Designing a Minibinder for a UBN2_3 Domain-Containing Protein

The target is a UBN2_3 domain-containing protein from rosid plants, possibly one domain of a longer chain. Its site is a largely helical surface where the hydrophobic Phe32, Val36, Leu37, Leu72, Leu76 and Met79 are bordered by Gln33, Arg68, Arg71 and a loop containing Cys15.

Target sequence: MEPASFNAFALGNGCVKFNGLNYADWSEQIQFQLGVLELDLAIIMDNEPTITKTSSEADKTLYEAWERSNRLSLSLMKMSISDNVKPSMPKTNNAREFMRMIKEYSQSDITDKSVVGNL

Starting binder, 63 residues with two helices: RRRRRRSDWDDEDDDDELDDILELLALIDRAIFRLLNSDDNNGGSRDIIEFLISFYFQMAKFL

Every structure and outcome here is computed, and none rests on a binding measurement. Each variant is compared with the template, the best design so far, and its substitutions are kept only if it becomes the new template. Substituted residues always belong to the binder, and the residues they touch to the target.

1. Problem: In binder helix 2, Asp47 has no steady contact, Phe51 lies against target Phe9, Cys15, Gln29, Phe32 and Gln33, and Phe62 meets Met79. Is D47L/F51W/F62I predicted to be deleterious to binding? Solution: Yes, deleterious. Leu47 makes no steady contact, Ile62 keeps Met79, and Trp51 retains only Phe32 and Gln33. The binder shifts, suggesting that the larger ring fits poorly.

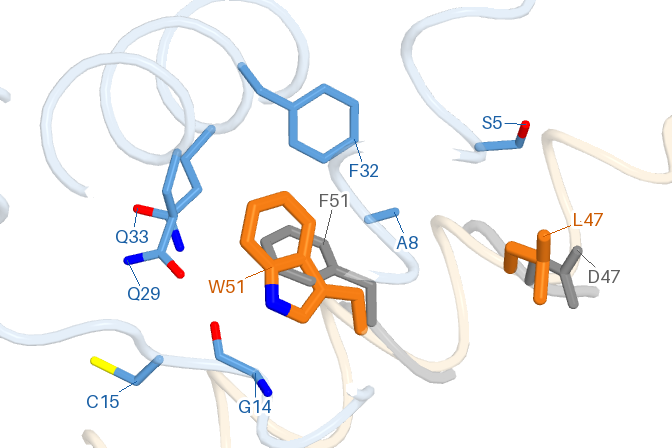
F51W and D47L near target Cys15, Gln29, Phe32 and Gln33, with old side chains gray, new ones orange and target residues blue. Each close-up shows one of several predicted models, with close polar atoms joined by dashes; the description keeps to bonds found in a majority of the models.

2. Problem: Ala31 in helix 1 grazes target Val36 and Leu37, while in helix 2 Ile48 has no steady partner and Gln58 meets Cys15. Is A31F/I48V/Q58I predicted to be a weaker or stronger partner? Solution: Weaker, it appears. Phe31 covers target Val36, Leu37 and Glu38, Val48 brushes Val36, and Ile58 adds Gly14. The binder moves, so the added bulk may displace it.

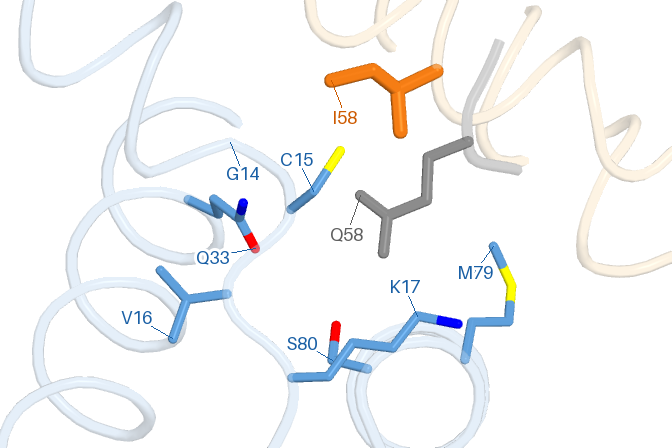
Q58I beside target Gly14 and Cys15.

3. Problem: In helix 2, Leu52 touches target Val36, Phe55 spans Gln33, Leu37 and Leu76, and Asp47 is free. Would D47N/L52Y/F55D be expected to bind more weakly than the template, or more strongly? Solution: Far more weakly, most likely. Tyr52 and Asp55 both hydrogen-bond to target Gln33, but position 55 loses both leucines and the binder shifts. Placing a charge beside those greasy side chains is probably costly.

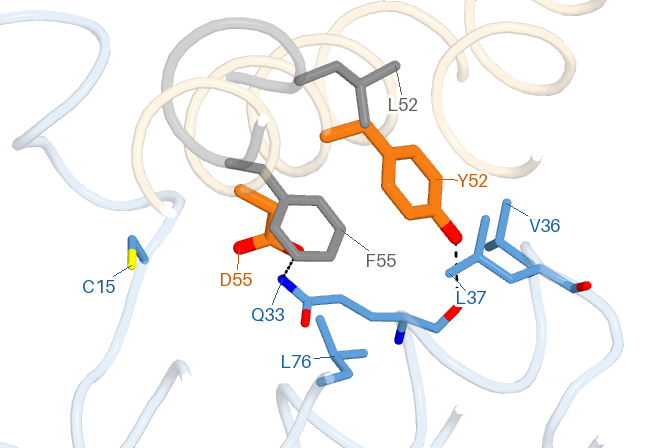
F55D and L52Y near target Gln33, Val36, Leu37 and Leu76.

4. Problem: Glu23 in helix 1 forms salt bridges with target Arg68 and Arg71, Ser54 grazes Cys15, and Phe55 covers Gln33, Leu37 and Leu76. Is E23V/S54V/F55T deleterious to predicted binding? Solution: Yes. Val54 reaches target Gly14, and Thr55 trades the leucines for Cys15 and a hydrogen bond to Gln33. Val23 cannot pair with the arginines, a plausible source of the loss.

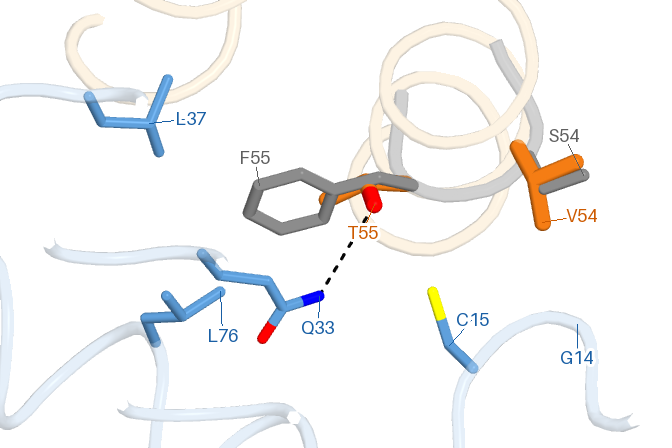
F55T and S54V near target Gly14, Cys15 and Gln33.

5. Problem: Binder Arg34, Asp47 and Glu50 make no steady target contact. Is R34L/D47E/E50K a weaker or stronger partner in the model? Solution: Apparently neither. Of the new residues, only Glu47 even brushes the target, at Leu11. These peripheral positions seem to tolerate changes of charge.

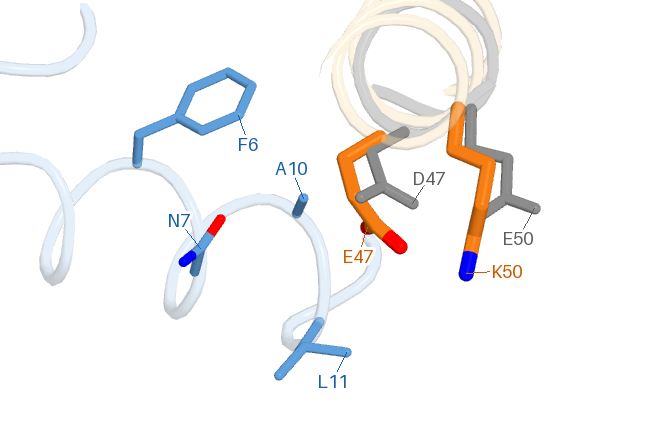
D47E and E50K near target Phe6, Asn7, Ala10 and Leu11.

6. Problem: Leu27 in helix 1 touches target Leu39, Phe55 covers Gln33, Leu37 and Leu76, and Phe62 meets Met79. Would L27W/F55T/F62I be predicted to bind more weakly or more strongly? Solution: Probably neither; roughly equal. Trp27 spreads over target Leu37, Leu39, Arg68 and Leu72 and hydrogen-bonds to the Leu37 backbone. This may compensate for Thr55, which only skims Gln33.

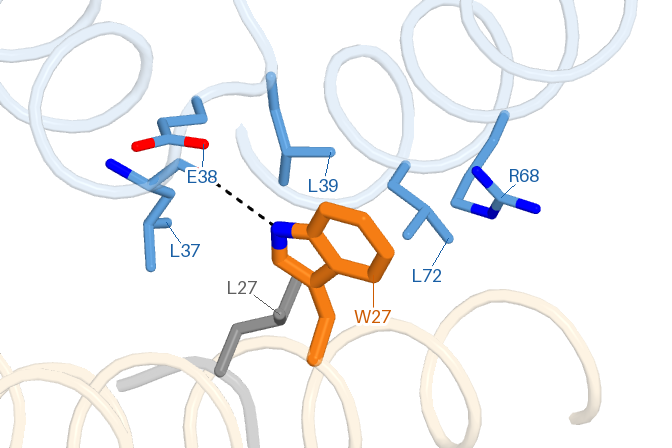
L27W among target Leu37, Leu39, Arg68 and Leu72.

7. Problem: Asp20 in helix 1 forms a salt bridge with target Arg71 and a hydrogen bond with Ser75. Asp47 is free, and Gln58 meets Cys15. Is D20S/D47W/Q58S predicted to be deleterious? Solution: No, it is neutral. Ser20 gives up both bonds, Ser58 keeps target Cys15, and Trp47 gains Phe9. Either those bonds matter little or the new packing offsets them.

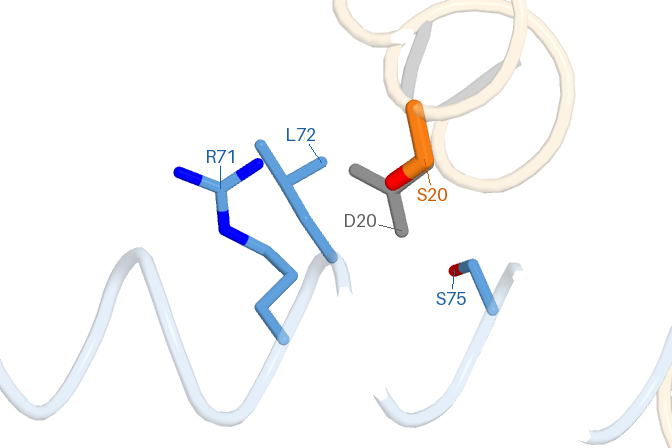
D20S facing target Arg71, Leu72 and Ser75.

8. Problem: Asp20 sits against target Arg71, Leu72 and Ser75, Phe55 against Gln33, Leu37 and Leu76, and Gln58 against Cys15. Is D20F/F55N/Q58L computed to be a weaker or stronger partner? Solution: Much weaker, it appears. The model cannot place the binder reliably, so there are no contacts to explain why. Crowding at 20 and lost hydrophobic surface at 55 are both possible.

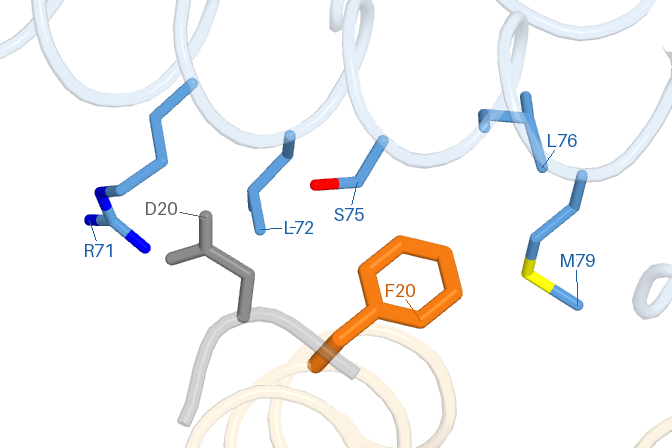
D20F with target Arg71, Leu72 and Ser75.

9. Problem: Loop residue Asn42 has no steady contact, Ser54 grazes target Cys15, and Phe51 lies among Phe9, Cys15, Gln29, Phe32 and Gln33. Would N42S/F51Y/S54R be expected to bind more weakly or more strongly? Solution: More strongly, most likely, and it becomes the template. Tyr51 rests on target Leu11, Gly14 and Phe32 and hydrogen-bonds to Gln33, while Arg54 skims Gly14 and Ser42 stays free. A ring with a hydroxyl plausibly suits this partly polar spot, though its effect is not isolated.

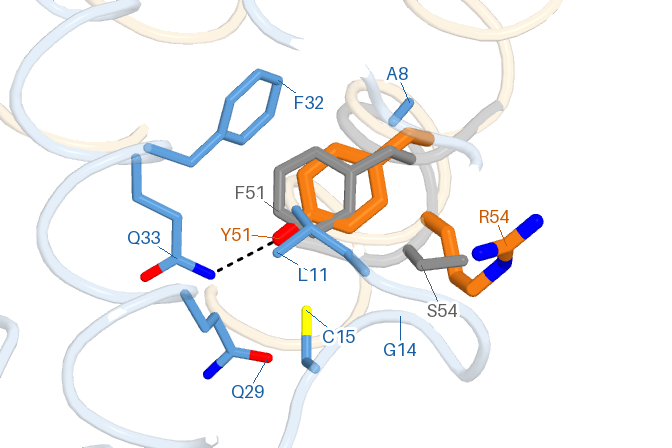
F51Y and S54R near target Leu11, Gly14, Phe32 and Gln33.

10. Problem: In helix 1, Ile28 touches target Leu37, Ala31 grazes Val36, and Arg34 now forms a salt bridge with Glu38. Is I28Q/A31T/R34K deleterious to predicted binding? Solution: Yes, severely. Gln28 and Thr31 both meet target Leu37, and Lys34 loses the salt bridge. Polar groups against a leucine may be buried without bonding partners.

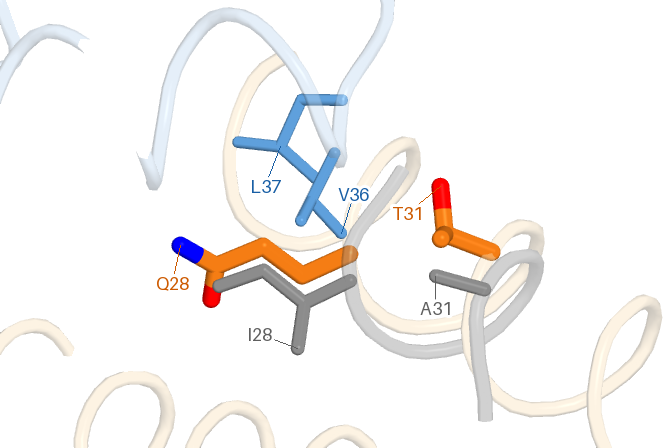
I28Q and A31T beside target Val36 and Leu37.

11. Problem: Ile21 in helix 1 meets target Met79, Leu52 meets Val36, and Phe55 covers Cys15, Gln33, Leu37 and Leu76. Is I21V/L52Q/F55L predicted to be a weaker or stronger partner? Solution: Apparently neither. Val21 keeps target Met79, Gln52 hydrogen-bonds to Gln33, and Leu55 loses only Leu37. Enough hydrophobic packing seems to survive.

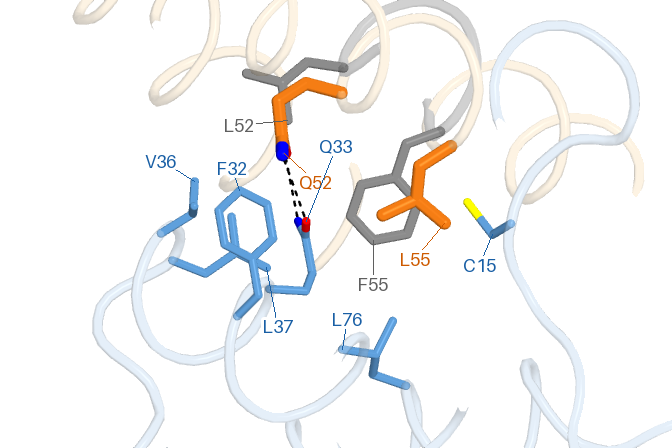
F55L and L52Q near target Cys15, Gln33, Leu37 and Leu76.

12. Problem: In helix 2, Ile48 grazes target Phe6, Gln58 meets Cys15, and Met59 touches Leu76 and Met79. Would I48M/Q58N/M59V be predicted to bind more weakly or more strongly? Solution: More strongly, most likely, making it the new template. Met48 reaches target Phe32, Asn58 hydrogen-bonds to the Asn13 backbone, and Val59 keeps Met79. The flexible methionine and short amide may fit their surroundings better, although the credit cannot be divided.

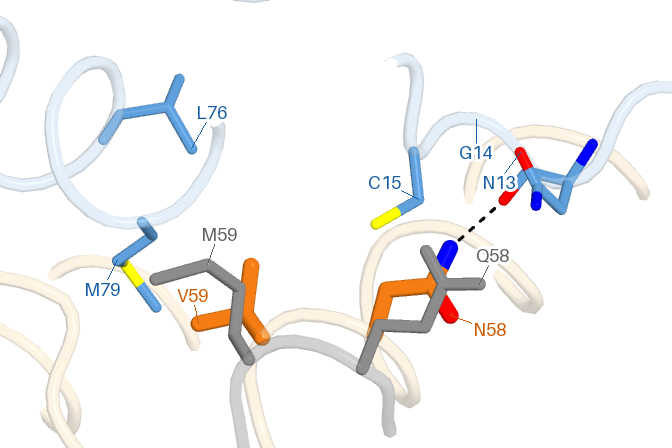
Q58N and M59V near target Asn13, Cys15, Leu76 and Met79.

13. Problem: Asp20 forms a salt bridge with target Arg71, while binder Asp11 and Asn37 have no steady contact. Is D11T/D20N/N37D predicted to be deleterious? Solution: No, it is neutral. Asn20 hydrogen-bonds to target Arg71, so a charge seems unnecessary here. Binder Asn58 also loses its backbone bond without evident cost.

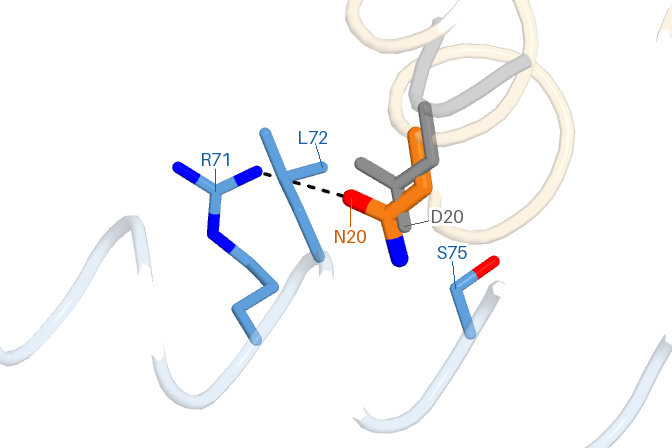
D20N facing target Arg71, Leu72 and Ser75.

14. Problem: Leu24 in helix 1 touches target Leu72, Leu76 and Met79, Phe62 meets Met79, and loop residue Ser7 is free. Is S7D/L24V/F62A a weaker or stronger partner in the model? Solution: Apparently neither. Val24 keeps only target Leu72, and Ala62 still reaches Met79. Both positions seem to accept smaller nonpolar side chains.

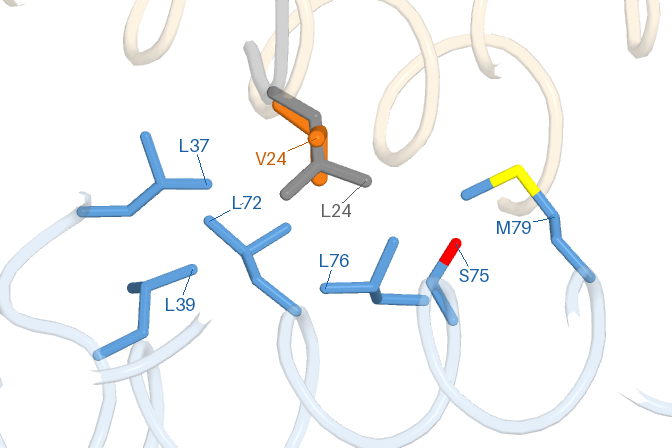
L24V near target Leu72, Leu76 and Met79.

15. Problem: Loop residue Trp9 rests on target Lys78, Lys86, Met89 and Phe98. Phe55 covers Gln33, Leu37 and Leu76, and Phe62 meets Met79. Would W9E/F55L/F62L be expected to bind more weakly or more strongly? Solution: More weakly, most likely. Glu9 has no steady contact, Leu55 keeps only target Gln33, and Leu62 keeps Met79. Since variant 11 tolerates Leu55, losing the tryptophan is a suspect, though Leu55 also packs less well here.

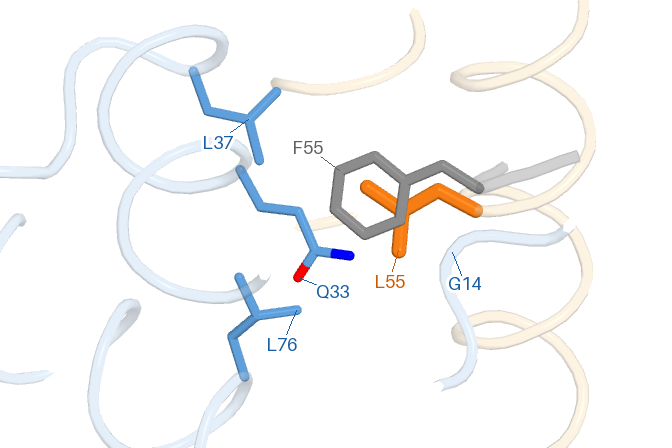
F55L near target Gln33, Leu37 and Leu76.

16. Problem: Ser7 is free, Glu23 pairs with target Arg68 and Arg71, and Phe55 covers Gln33, Leu37 and Leu76. Is S7W/E23Q/F55R deleterious to predicted binding? Solution: Yes, deleterious. Trp7 gains target Ser75, Lys78 and Met79, and Arg55 hydrogen-bonds to Gln33, Ser80 and the Leu76 backbone. However, Gln23 loses both salt bridges, and that loss or a partly buried charge at 55 may outweigh the gains.

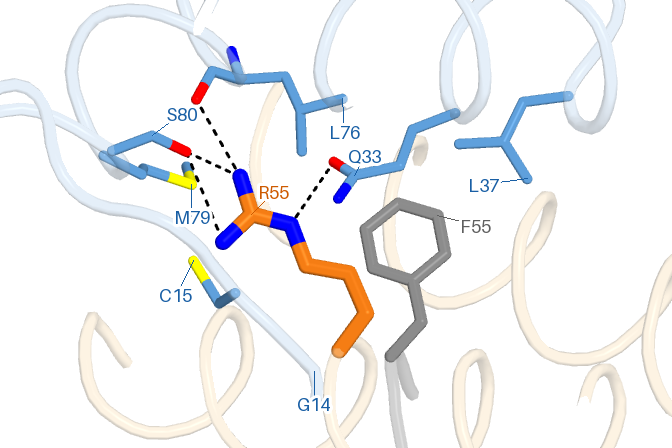
F55R near target Gln33, Leu76 and Ser80.

17. Problem: Loop residue Arg5 is free, Ile21 meets target Met79, and Leu24 touches Leu72, Leu76 and Met79. Is R5K/I21L/L24F predicted to be a weaker or stronger partner? Solution: Weaker, it appears. Leu21 keeps target Met79, while Phe24 leaves it and gains Leu37 and Leu39. The contacts do not explain the decline, though the ring may be cramped.

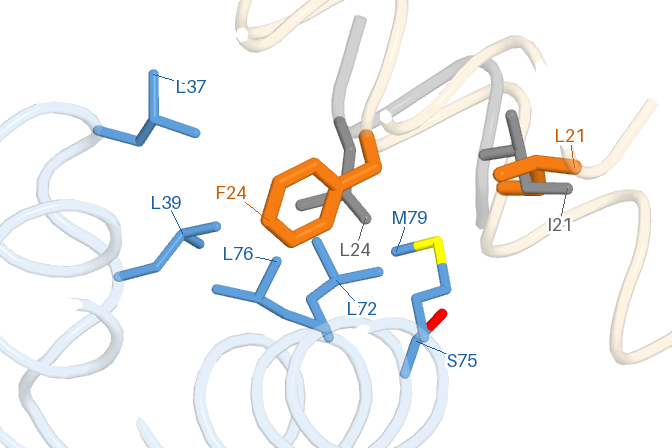
L24F and I21L near target Leu37, Leu39, Leu72, Leu76 and Met79.

18. Problem: Met48 touches target Phe32, Phe55 covers Gln33, Leu37 and Leu76, and Phe62 meets Met79. Would M48I/F55I/F62Y be predicted to bind more weakly or more strongly? Solution: Far more weakly, most likely. Tyr62 adds a hydrogen bond to the target Met79 backbone, but Ile48 loses Phe32 and Ile55 loses both leucines. The shorter, branched side chains probably leave gaps.

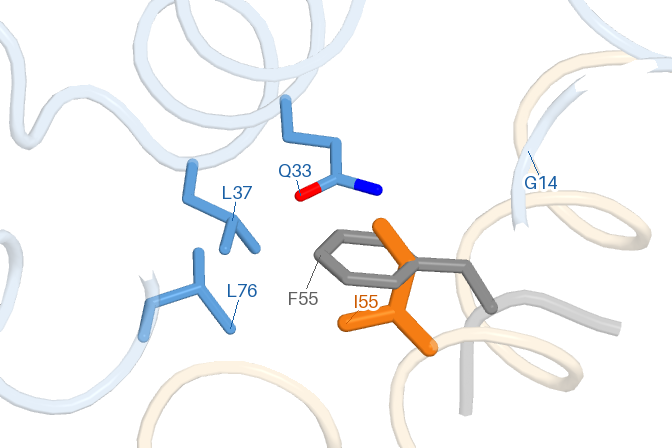
F55I near target Gln33, Leu37 and Leu76.

19. Problem: Loop residue Arg6 is free, Phe55 covers target Gln33, Leu37 and Leu76, and Phe62 meets Met79. Is R6L/F55H/F62Y predicted to be deleterious? Solution: Yes. Leu6 gains target Lys78 and Met79, and Tyr62 again bonds to the Met79 backbone, but His55 keeps only Gln33. Its smaller, polar ring seems a poor match for the leucines.

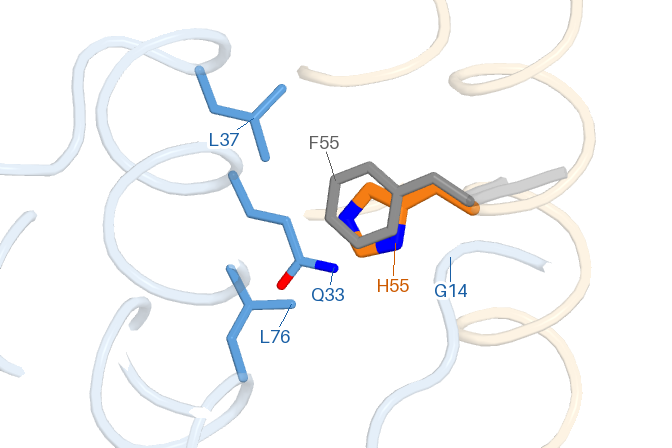
F55H near target Gln33, Leu37 and Leu76.

The best design overall is variant 12, which carries N42S/I48M/F51Y/S54R/Q58N/M59V. Its interface is modelled with confidence, and it is predicted to bind far better than the starting binder.

Final sequence: RRRRRRSDWDDEDDDDELDDILELLALIDRAIFRLLNSDDNSGGSRDMIEYLIRFYFNVAKFL

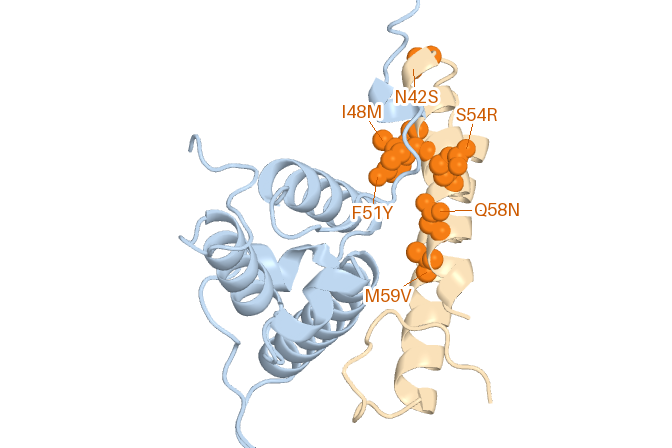
The whole final complex, with the target pale blue, the binder pale orange and side chains that differ from the start as orange spheres.

The predictions favor a hydrophobic center with polar partners at its edges. In binder helix 2, they favor Phe55 against target Leu37 and Leu76, Met48 and Tyr51 against Phe32, and Asn58 by the Asn13 backbone, with Tyr51 also hydrogen-bonding to Gln33. In helix 1, they favor aliphatic side chains at 21, 24 and 28, over target Met79, Leu72 and Leu37, and an acidic residue at 23 for Arg68 and Arg71. Binder position 20 accepts small polar residues, 62 need not be large, and Trp9 in the loop appears worth keeping.

The predictions disfavor charge at binder position 55, polar groups at 28 and 31, tryptophan at 51, and phenylalanine at 20, 24 or 31. No variant replacing Phe55 is predicted to improve binding, even with added hydrogen bonds. Because substitutions always come in groups, each of these preferences remains an inference.